Student: The target is EIPR1, and the site combines exposed strand backbone, greasy side chains and acidic loops. How does one binder satisfy hydrogen bonds, cover hydrocarbon and accommodate charge all at once?

The target sequence is: MEDDAPVIYGLEFQARALTPQTAETDAIRFLVGTQSLKYDNQVHIIDFDDENNIINKNVLLHQVGEIWNISASPADKGVFATCYNKSKCNFLAIIIISMRNW

The starting minibinder, 80 residues long, is: EDKVYVLALRFRDSDGNEYILIAFMRSSSALSEEDLFEYFFDDDYSFLGYLKEFYGFDDDDDFDDFPRYAVDYRLFYFDR

Here is the predicted structure of the unmutated complex.
């Protein structure tokens, strides 16, 4: 099939959080956060290369807890925040992650 | 003047586990939401094939109308 066929990305881990990284104007990039009970959680950085019709993935460890939401900085494409909870916590916490100069 | 269409699908299996699938498609055509759903849920190389292979969905009885397993979906449009 030519360039019209969908290309699919999936995770073997449970996941709830997804957001496009809008500060990135040259790439089509999404962030996905996992909610794994068994393994360390992860943030997946997913780029779609529409010229070659392929997906490029980078994985960052998120060892502080399960990710409920992700918010990408509109001003700095290297910055995003996760909203997460540790096991058995009564509240959610936020961590800011920077990948500057990558 | 191509466009890139993205459908993010959140679905829940029979055990209550939630997962995300993301489909990307570049097209020279302006596609409606209905057209996109038809493309992304085509039997040959769509969410259905992925669900069967990687999430253990098998047999049409559990899977003959996938949208009923969907929790939520989001569409994104990019001009290229």
């Amino acid at each position: 099939m030519e360039d019209d066929a969908p290309v699919i990305y999936g995770l073997e881990f449970q996941a709830r959080a997804l957001t496009p990284q809008t500060a990135e104007t040259d790439a089509i990039r999404f962030l996905v956060g996992t909610q794994s009970l068994k393994y360390d959680n992860q943030v997946h950085i997913i780029d779609f290369d529409d010229e070659n019709n392929i997906i490029n993935k980078n994985v960052l460890l998120h060892q502080v807890g399960e990710i409920w939401n992700i918010s990408a900085s509109p001003a700095d494409k290297g910055v995003f925040a996760t909203c997460y909870n540790k096991s058995k916590c009564n509240f959610l916490a936020i961590i800011i992650i920077s990948m500057r100069n990558w | 003047e191509d466009k890139v269409y993205v459908l993010a699908l959140r679905f829940r299996d029979s055990d209550g586990n939630e997962y995300i699938l993301i489909a990307f498609m570049r097209s020279s055509s302006a596609l409606s939401e209905e057209d996109l759903f038809e493309y992304f849920f085509d039997d040959d190389y769509s969410f259905l094939g992925y669900l069967k292979e990687f999430y253990g969905f098998d047999d049409d009885d559990d899977f003959d109308d996938f949208p009923r397993y969907a929790v939520d979906y989001r569409l994104f449009y990019f001009d290229r």

Tutor: It lays a strand along the target's backbone and surrounds it with side chains from neighbouring strands and helices. All structures and effects here are computed, with no experimental confirmation. Each candidate makes replacements in the current lead, initially the starting binder, and is compared with it.

Student: Does p.Glu18Ile leave binding intact?

Tutor: Yes, predicted binding is essentially untouched. On the binder's second strand, isoleucine gives up glutamate's salt bridge to target Arg16 but rests against that residue. The backbone bond to target Ala15 survives, while that to Gln14 goes. The charge pair seems dispensable, and the lead stays.

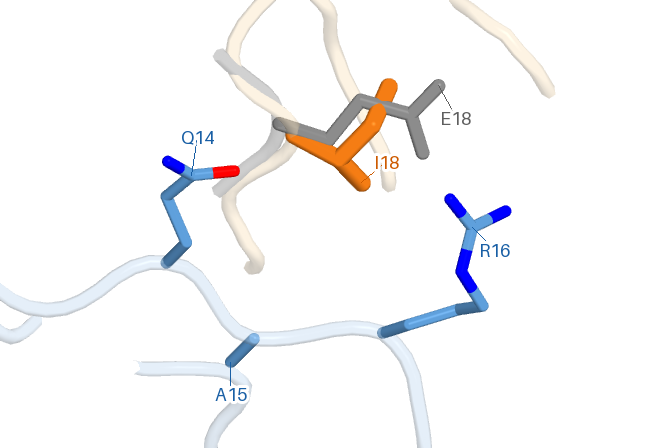
Binder p.Glu18Ile, with the old side chain gray, the new one orange, and target Gln14, Ala15 and Arg16 blue. Throughout, dashed lines are the polar contacts of just the one model drawn; the description keeps to bonds found in a majority of the models.

Student: What's the verdict on p.Asn17His?

Tutor: Neutral, with modelled binding unchanged. Histidine still lies against target Gln14 but loses asparagine's hydrogen bond to it, which suggests that bond contributes little. The lead keeps Asn17.

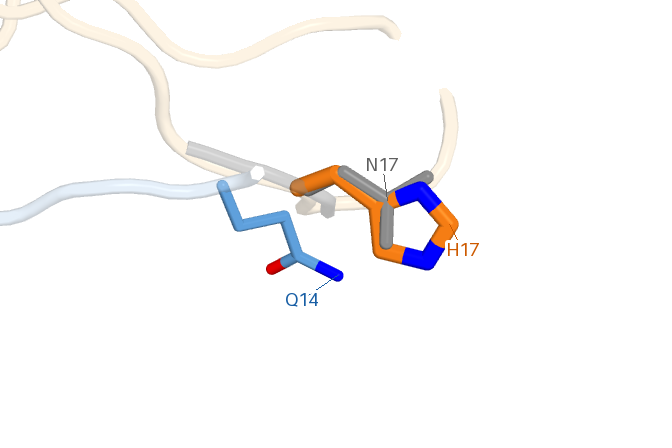
Binder p.Asn17His beside target Gln14.

Student: Suppose someone swaps in p.Tyr19Phe. Is that an upgrade for binding?

Tutor: No, the prediction is more of a wash. Either ring reaches from the second strand to target Phe13 and Gln14, so the hydroxyl appears unnecessary. The lead is unchanged.

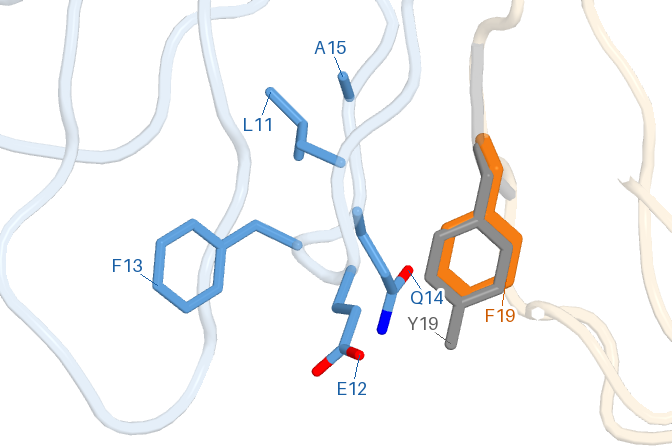
Binder p.Tyr19Phe with target Leu11 through Ala15.

Student: Does p.Phe24Leu leave binding intact?

Tutor: Yes, it is predicted to be about the same. This second-strand position keeps its backbone bond to target Val7. Leucine still meets target Phe48 and Ile55 but no longer reaches Phe30 or Ile46. A smaller hydrophobic group apparently suffices here, though the lead retains Phe24.

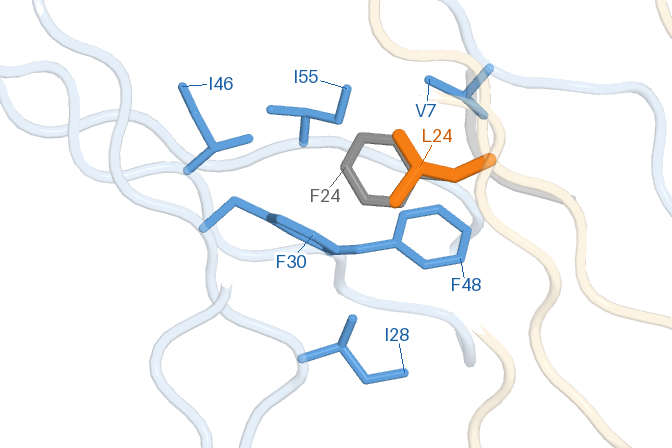
Binder p.Phe24Leu with target Val7, Phe30, Ile46, Phe48 and Ile55.

Student: What's the verdict on p.Ser46Gly?

Tutor: Favourable: predicted binding improves. This loop position only grazes target Ile8 before and after, and binder Tyr50 loses contact with target Gly10, so the contacts don't explain the gain. Glycine permits unusual backbone angles and might ease the loop into place. This candidate becomes the current lead.

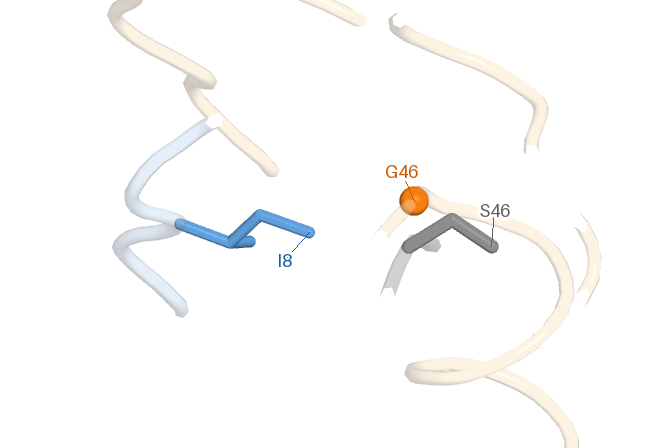
Binder p.Ser46Gly near target Ile8.

Student: Would p.Phe78Asn be an upgrade?

Tutor: No, a predicted downgrade. On the binder's third strand, phenylalanine covers target Ile28 and Phe30, whereas asparagine reaches only Ile28. Other contacts shift too, with binder Ala8 and Ile20 leaving target Leu18. A small polar amide probably suits this greasy patch poorly, and it isn't kept.

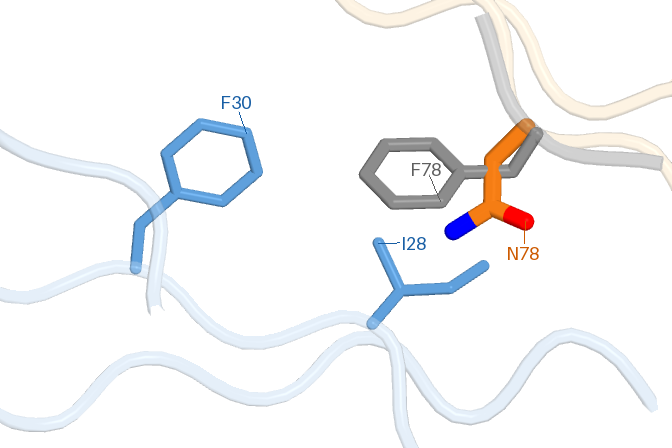
Binder p.Phe78Asn with target Ile28 and Phe30.

Student: Does p.Tyr19Arg + p.Phe78Tyr leave binding intact?

Tutor: Yes, and it is predicted to improve it. Binder Arg19 stays against target Phe13 and Gln14 and adds a hydrogen bond to the Glu12 backbone. Binder Tyr78 preserves the aromatic cover over target Ile28 and Phe30. Meanwhile, binder Arg26 switches its salt bridge from target Asp50 to Asp4, and binder Tyr55 loses its bond to target Leu11. Neither replacement can take sole credit, and both join Gly46 in the current lead.

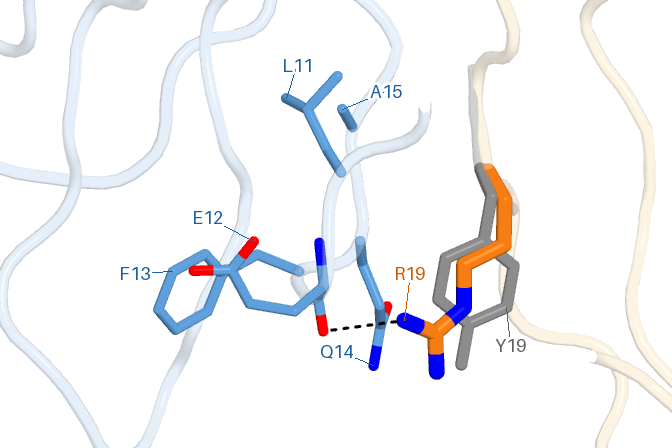
Binder p.Tyr19Arg with target Glu12, Phe13 and Gln14.

Student: What's the verdict on p.Phe76Tyr?

Tutor: Neutral, as computed binding hardly moves. Both rings sit on target Pro20 and Phe30 from the third strand, so the hydroxyl seems tolerated, although binder Arg74 loses its bond to the target's Leu18 backbone. The lead keeps Phe76.

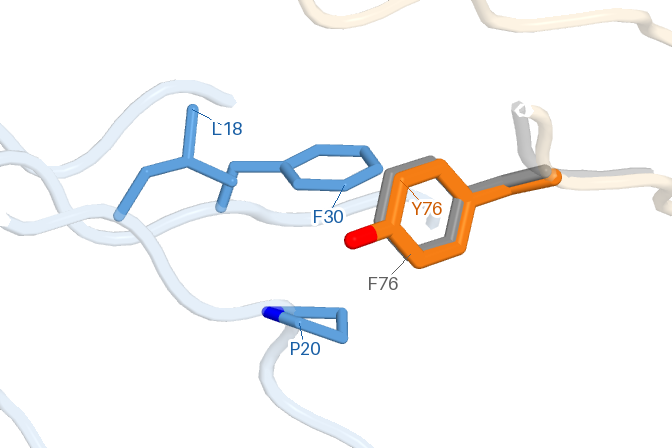
Binder p.Phe76Tyr with target Leu18, Pro20 and Phe30.

Student: Suppose someone swaps in p.Phe47Thr + p.Arg74Lys. Is that an upgrade?

Tutor: No, a downgrade in predicted binding. In the binder's second helix, threonine scarcely reaches target Ile8, which phenylalanine covers. On the third strand, lysine fails to keep arginine's hydrogen bond to the target's Leu18 backbone. Either loss of reach could matter, and the pair is dropped.

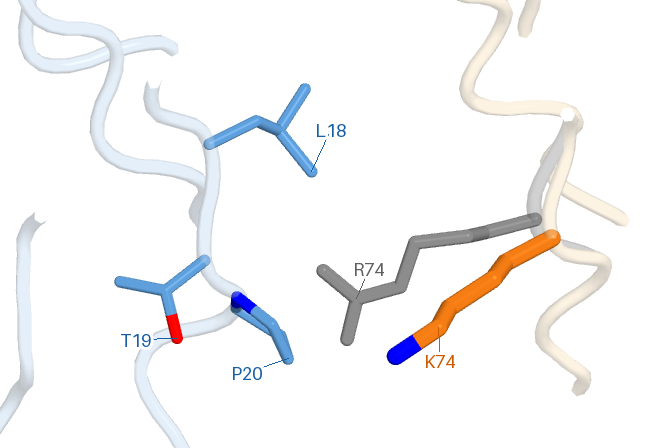
Binder p.Arg74Lys with target Leu18, Thr19 and Pro20.

Student: Does p.Ile22Tyr + p.Arg80His leave binding intact?

Tutor: No, it severely impairs predicted binding. Binder Tyr22 keeps the second strand's backbone bond to target Tyr9 and extends its side-chain contacts beyond Leu18 to Tyr9, Leu11 and Val32. At the binder's end, His80 still touches target Ile28 but loses arginine's salt bridge to Asp50 and hydrogen bond to the Asp26 backbone. Crowding by the ring, the lost polar links, or both may be responsible. The lead stands.

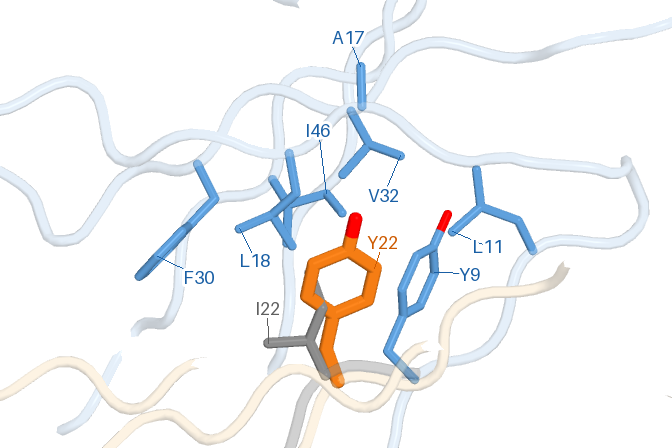
Binder p.Ile22Tyr with target Tyr9, Leu11, Leu18 and Val32.

Student: What's the verdict on p.Phe24Leu + p.Tyr39Leu?

Tutor: Unfavourable, with weaker binding expected. Binder Leu24 gains target Asp50 but loses Phe30, Ile46 and Ile55. In the first helix, Leu39 gives up tyrosine's faint contact with target Asp3. Since p.Phe24Leu alone is neutral in the starting binder, the cost could come from position 39, the combination or the changed lead. Neither is carried forward.

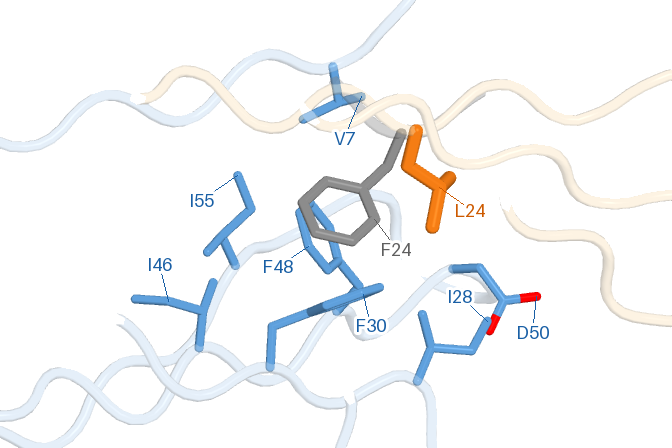
Binder p.Phe24Leu with target Ile28, Phe30, Ile46, Phe48, Asp50 and Ile55.

Student: Would swapping in p.Ala23Asn + p.Ser28Leu be an upgrade?

Tutor: No, it is modelled as a downgrade. On the second strand, Asn23 meets target Ile8 more fully than alanine does. In the following binder loop, however, Leu28 loses the backbone hydrogen bond that serine shares with target Asp3. An amide against hydrocarbon could be costly, as could the released loop, and the lead takes neither replacement.

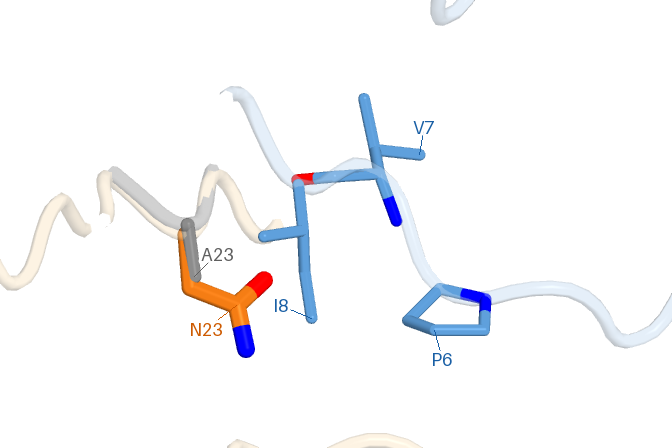
Binder p.Ala23Asn with target Pro6, Val7 and Ile8.

Student: Does p.Tyr55Gly leave binding intact?

Tutor: No, it impairs modelled binding. Binder Tyr55 only brushes target Leu11, and glycine makes no lasting contact. Nearby, binder Arg19 loses target Glu12 and Phe13, while new hydrogen bonds form to the target's Leu11 backbone. The tyrosine may support the binder's second helix, which flexible glycine could loosen. Tyr55 stays.

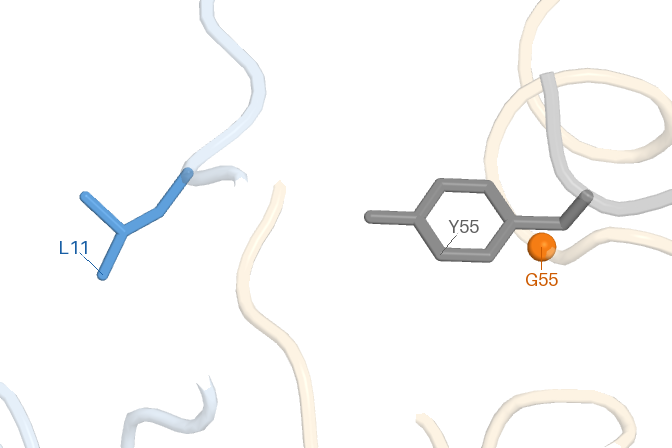
Binder p.Tyr55Gly near target Leu11.

Student: What's the verdict on p.Arg19Asn?

Tutor: Neutral, with predicted binding about level. Asparagine trades arginine's contacts with target Glu12, Phe13 and Gln14 for a hydrogen bond to the Phe13 backbone. Arginine stays in the lead, but its length and charge don't appear essential to the earlier gain.

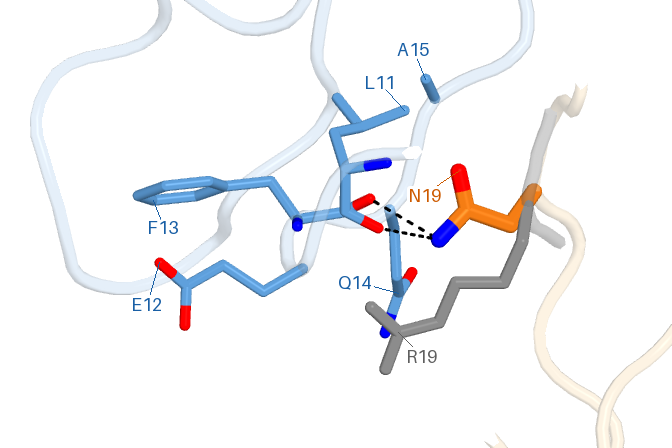
Binder p.Arg19Asn with target Glu12, Phe13 and Gln14.

Student: Suppose the replacement is p.Arg26Gln. Is that an upgrade?

Tutor: No, more of a wash in the prediction. Near the end of the second strand, glutamine loses the salt bridge and backbone bond to target Asp4. It keeps contact with target Phe48 and Asp50 and hydrogen-bonds to Asn53, which may compensate. The lead retains Arg26.

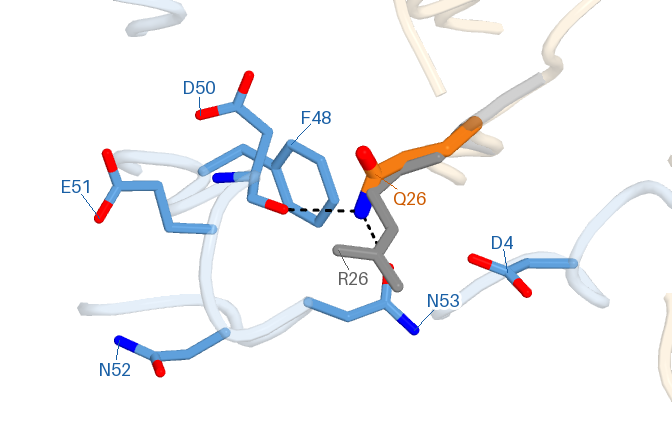
Binder p.Arg26Gln with target Asp4, Phe48, Asp50 and Asn53.

Student: Does p.Phe40Ala + p.Phe47Leu leave binding intact?

Tutor: Yes, computed binding is essentially untouched. Ala40, in the binder's first helix, largely lets go of target Pro6, while binder Leu47 still covers target Ile8. Neither ring seems required, and leucine preserves a hydrophobic contact that threonine mostly loses. The lead is unchanged.

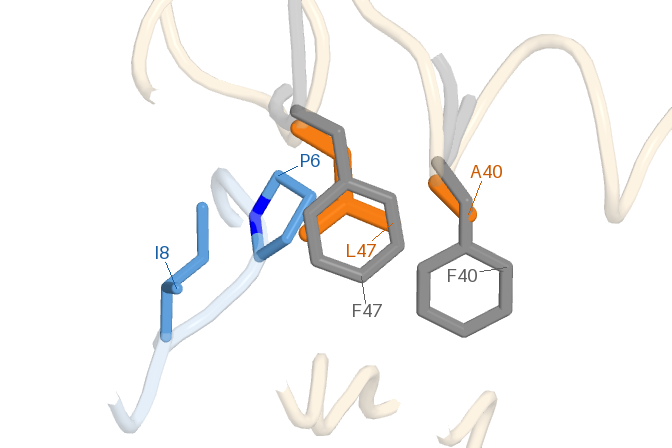
Binder p.Phe40Ala + p.Phe47Leu with target Pro6 and Ile8.

Student: What's the verdict on p.Val6Asn + p.Met25Glu?

Tutor: Strongly unfavourable, with much weaker predicted binding. On the binder's first strand, Asn6 puts a polar amide where valine meets target Phe30. Binder Glu25 loses methionine's contact with target Pro6 and brings negative charge close to target Asp4. Both look chemically mismatched, though their shares can't be separated. The pair is dropped.

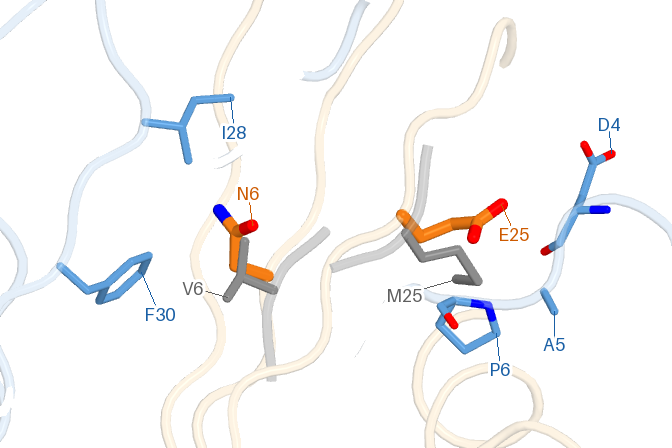
Binder p.Val6Asn + p.Met25Glu with target Asp4, Pro6 and Phe30.

Student: Which design comes out best overall?

Tutor: The one carrying p.Tyr19Arg + p.Ser46Gly + p.Phe78Tyr. Its predicted binding is far better than the starting binder's, and its interface is modelled with confidence.

Its sequence is: EDKVYVLALRFRDSDGNERILIAFMRSSSALSEEDLFEYFFDDDYGFLGYLKEFYGFDDDDDFDDFPRYAVDYRLFYYDR

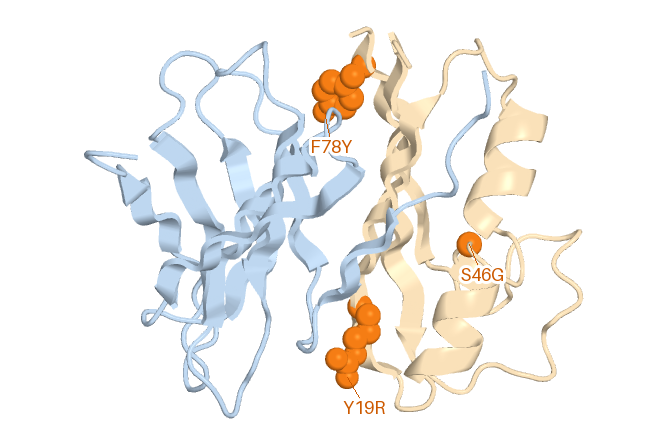
The whole final complex, with the target pale blue, the binder pale orange and the side chains that differ from the start as orange spheres.

Student: So what does this target want from a binder?

Tutor: The predictions favour a strand whose positions 18, 22 and 24 pair with the backbone of target Ala15, Tyr9 and Val7. Around it they favour hydrophobic cover: binder Val6, Phe24 and aromatic rings at 76 and 78 over the patch around target Phe30, and phenylalanine or leucine at 47 against target Ile8.

At the polar rim, the best design has Arg74 bonding to the target's Leu18 backbone and Arg80 pairing with target Asp50, though neither is tested alone. Binder positions 17, 18, 19 and 26 accept the alternatives tried. Glycine at 46 and tyrosine at 55 are favoured despite little contact, perhaps because they shape the binder itself.

The predictions argue against a small polar residue at binder position 78 or glycine at 55. With less certainty, since these come from paired replacements, they also discourage a bulky ring at 22, polar groups at 6, 23 or 47, leucine at 28 or 39, and negative charge at 25, beside the target's acidic Asp4.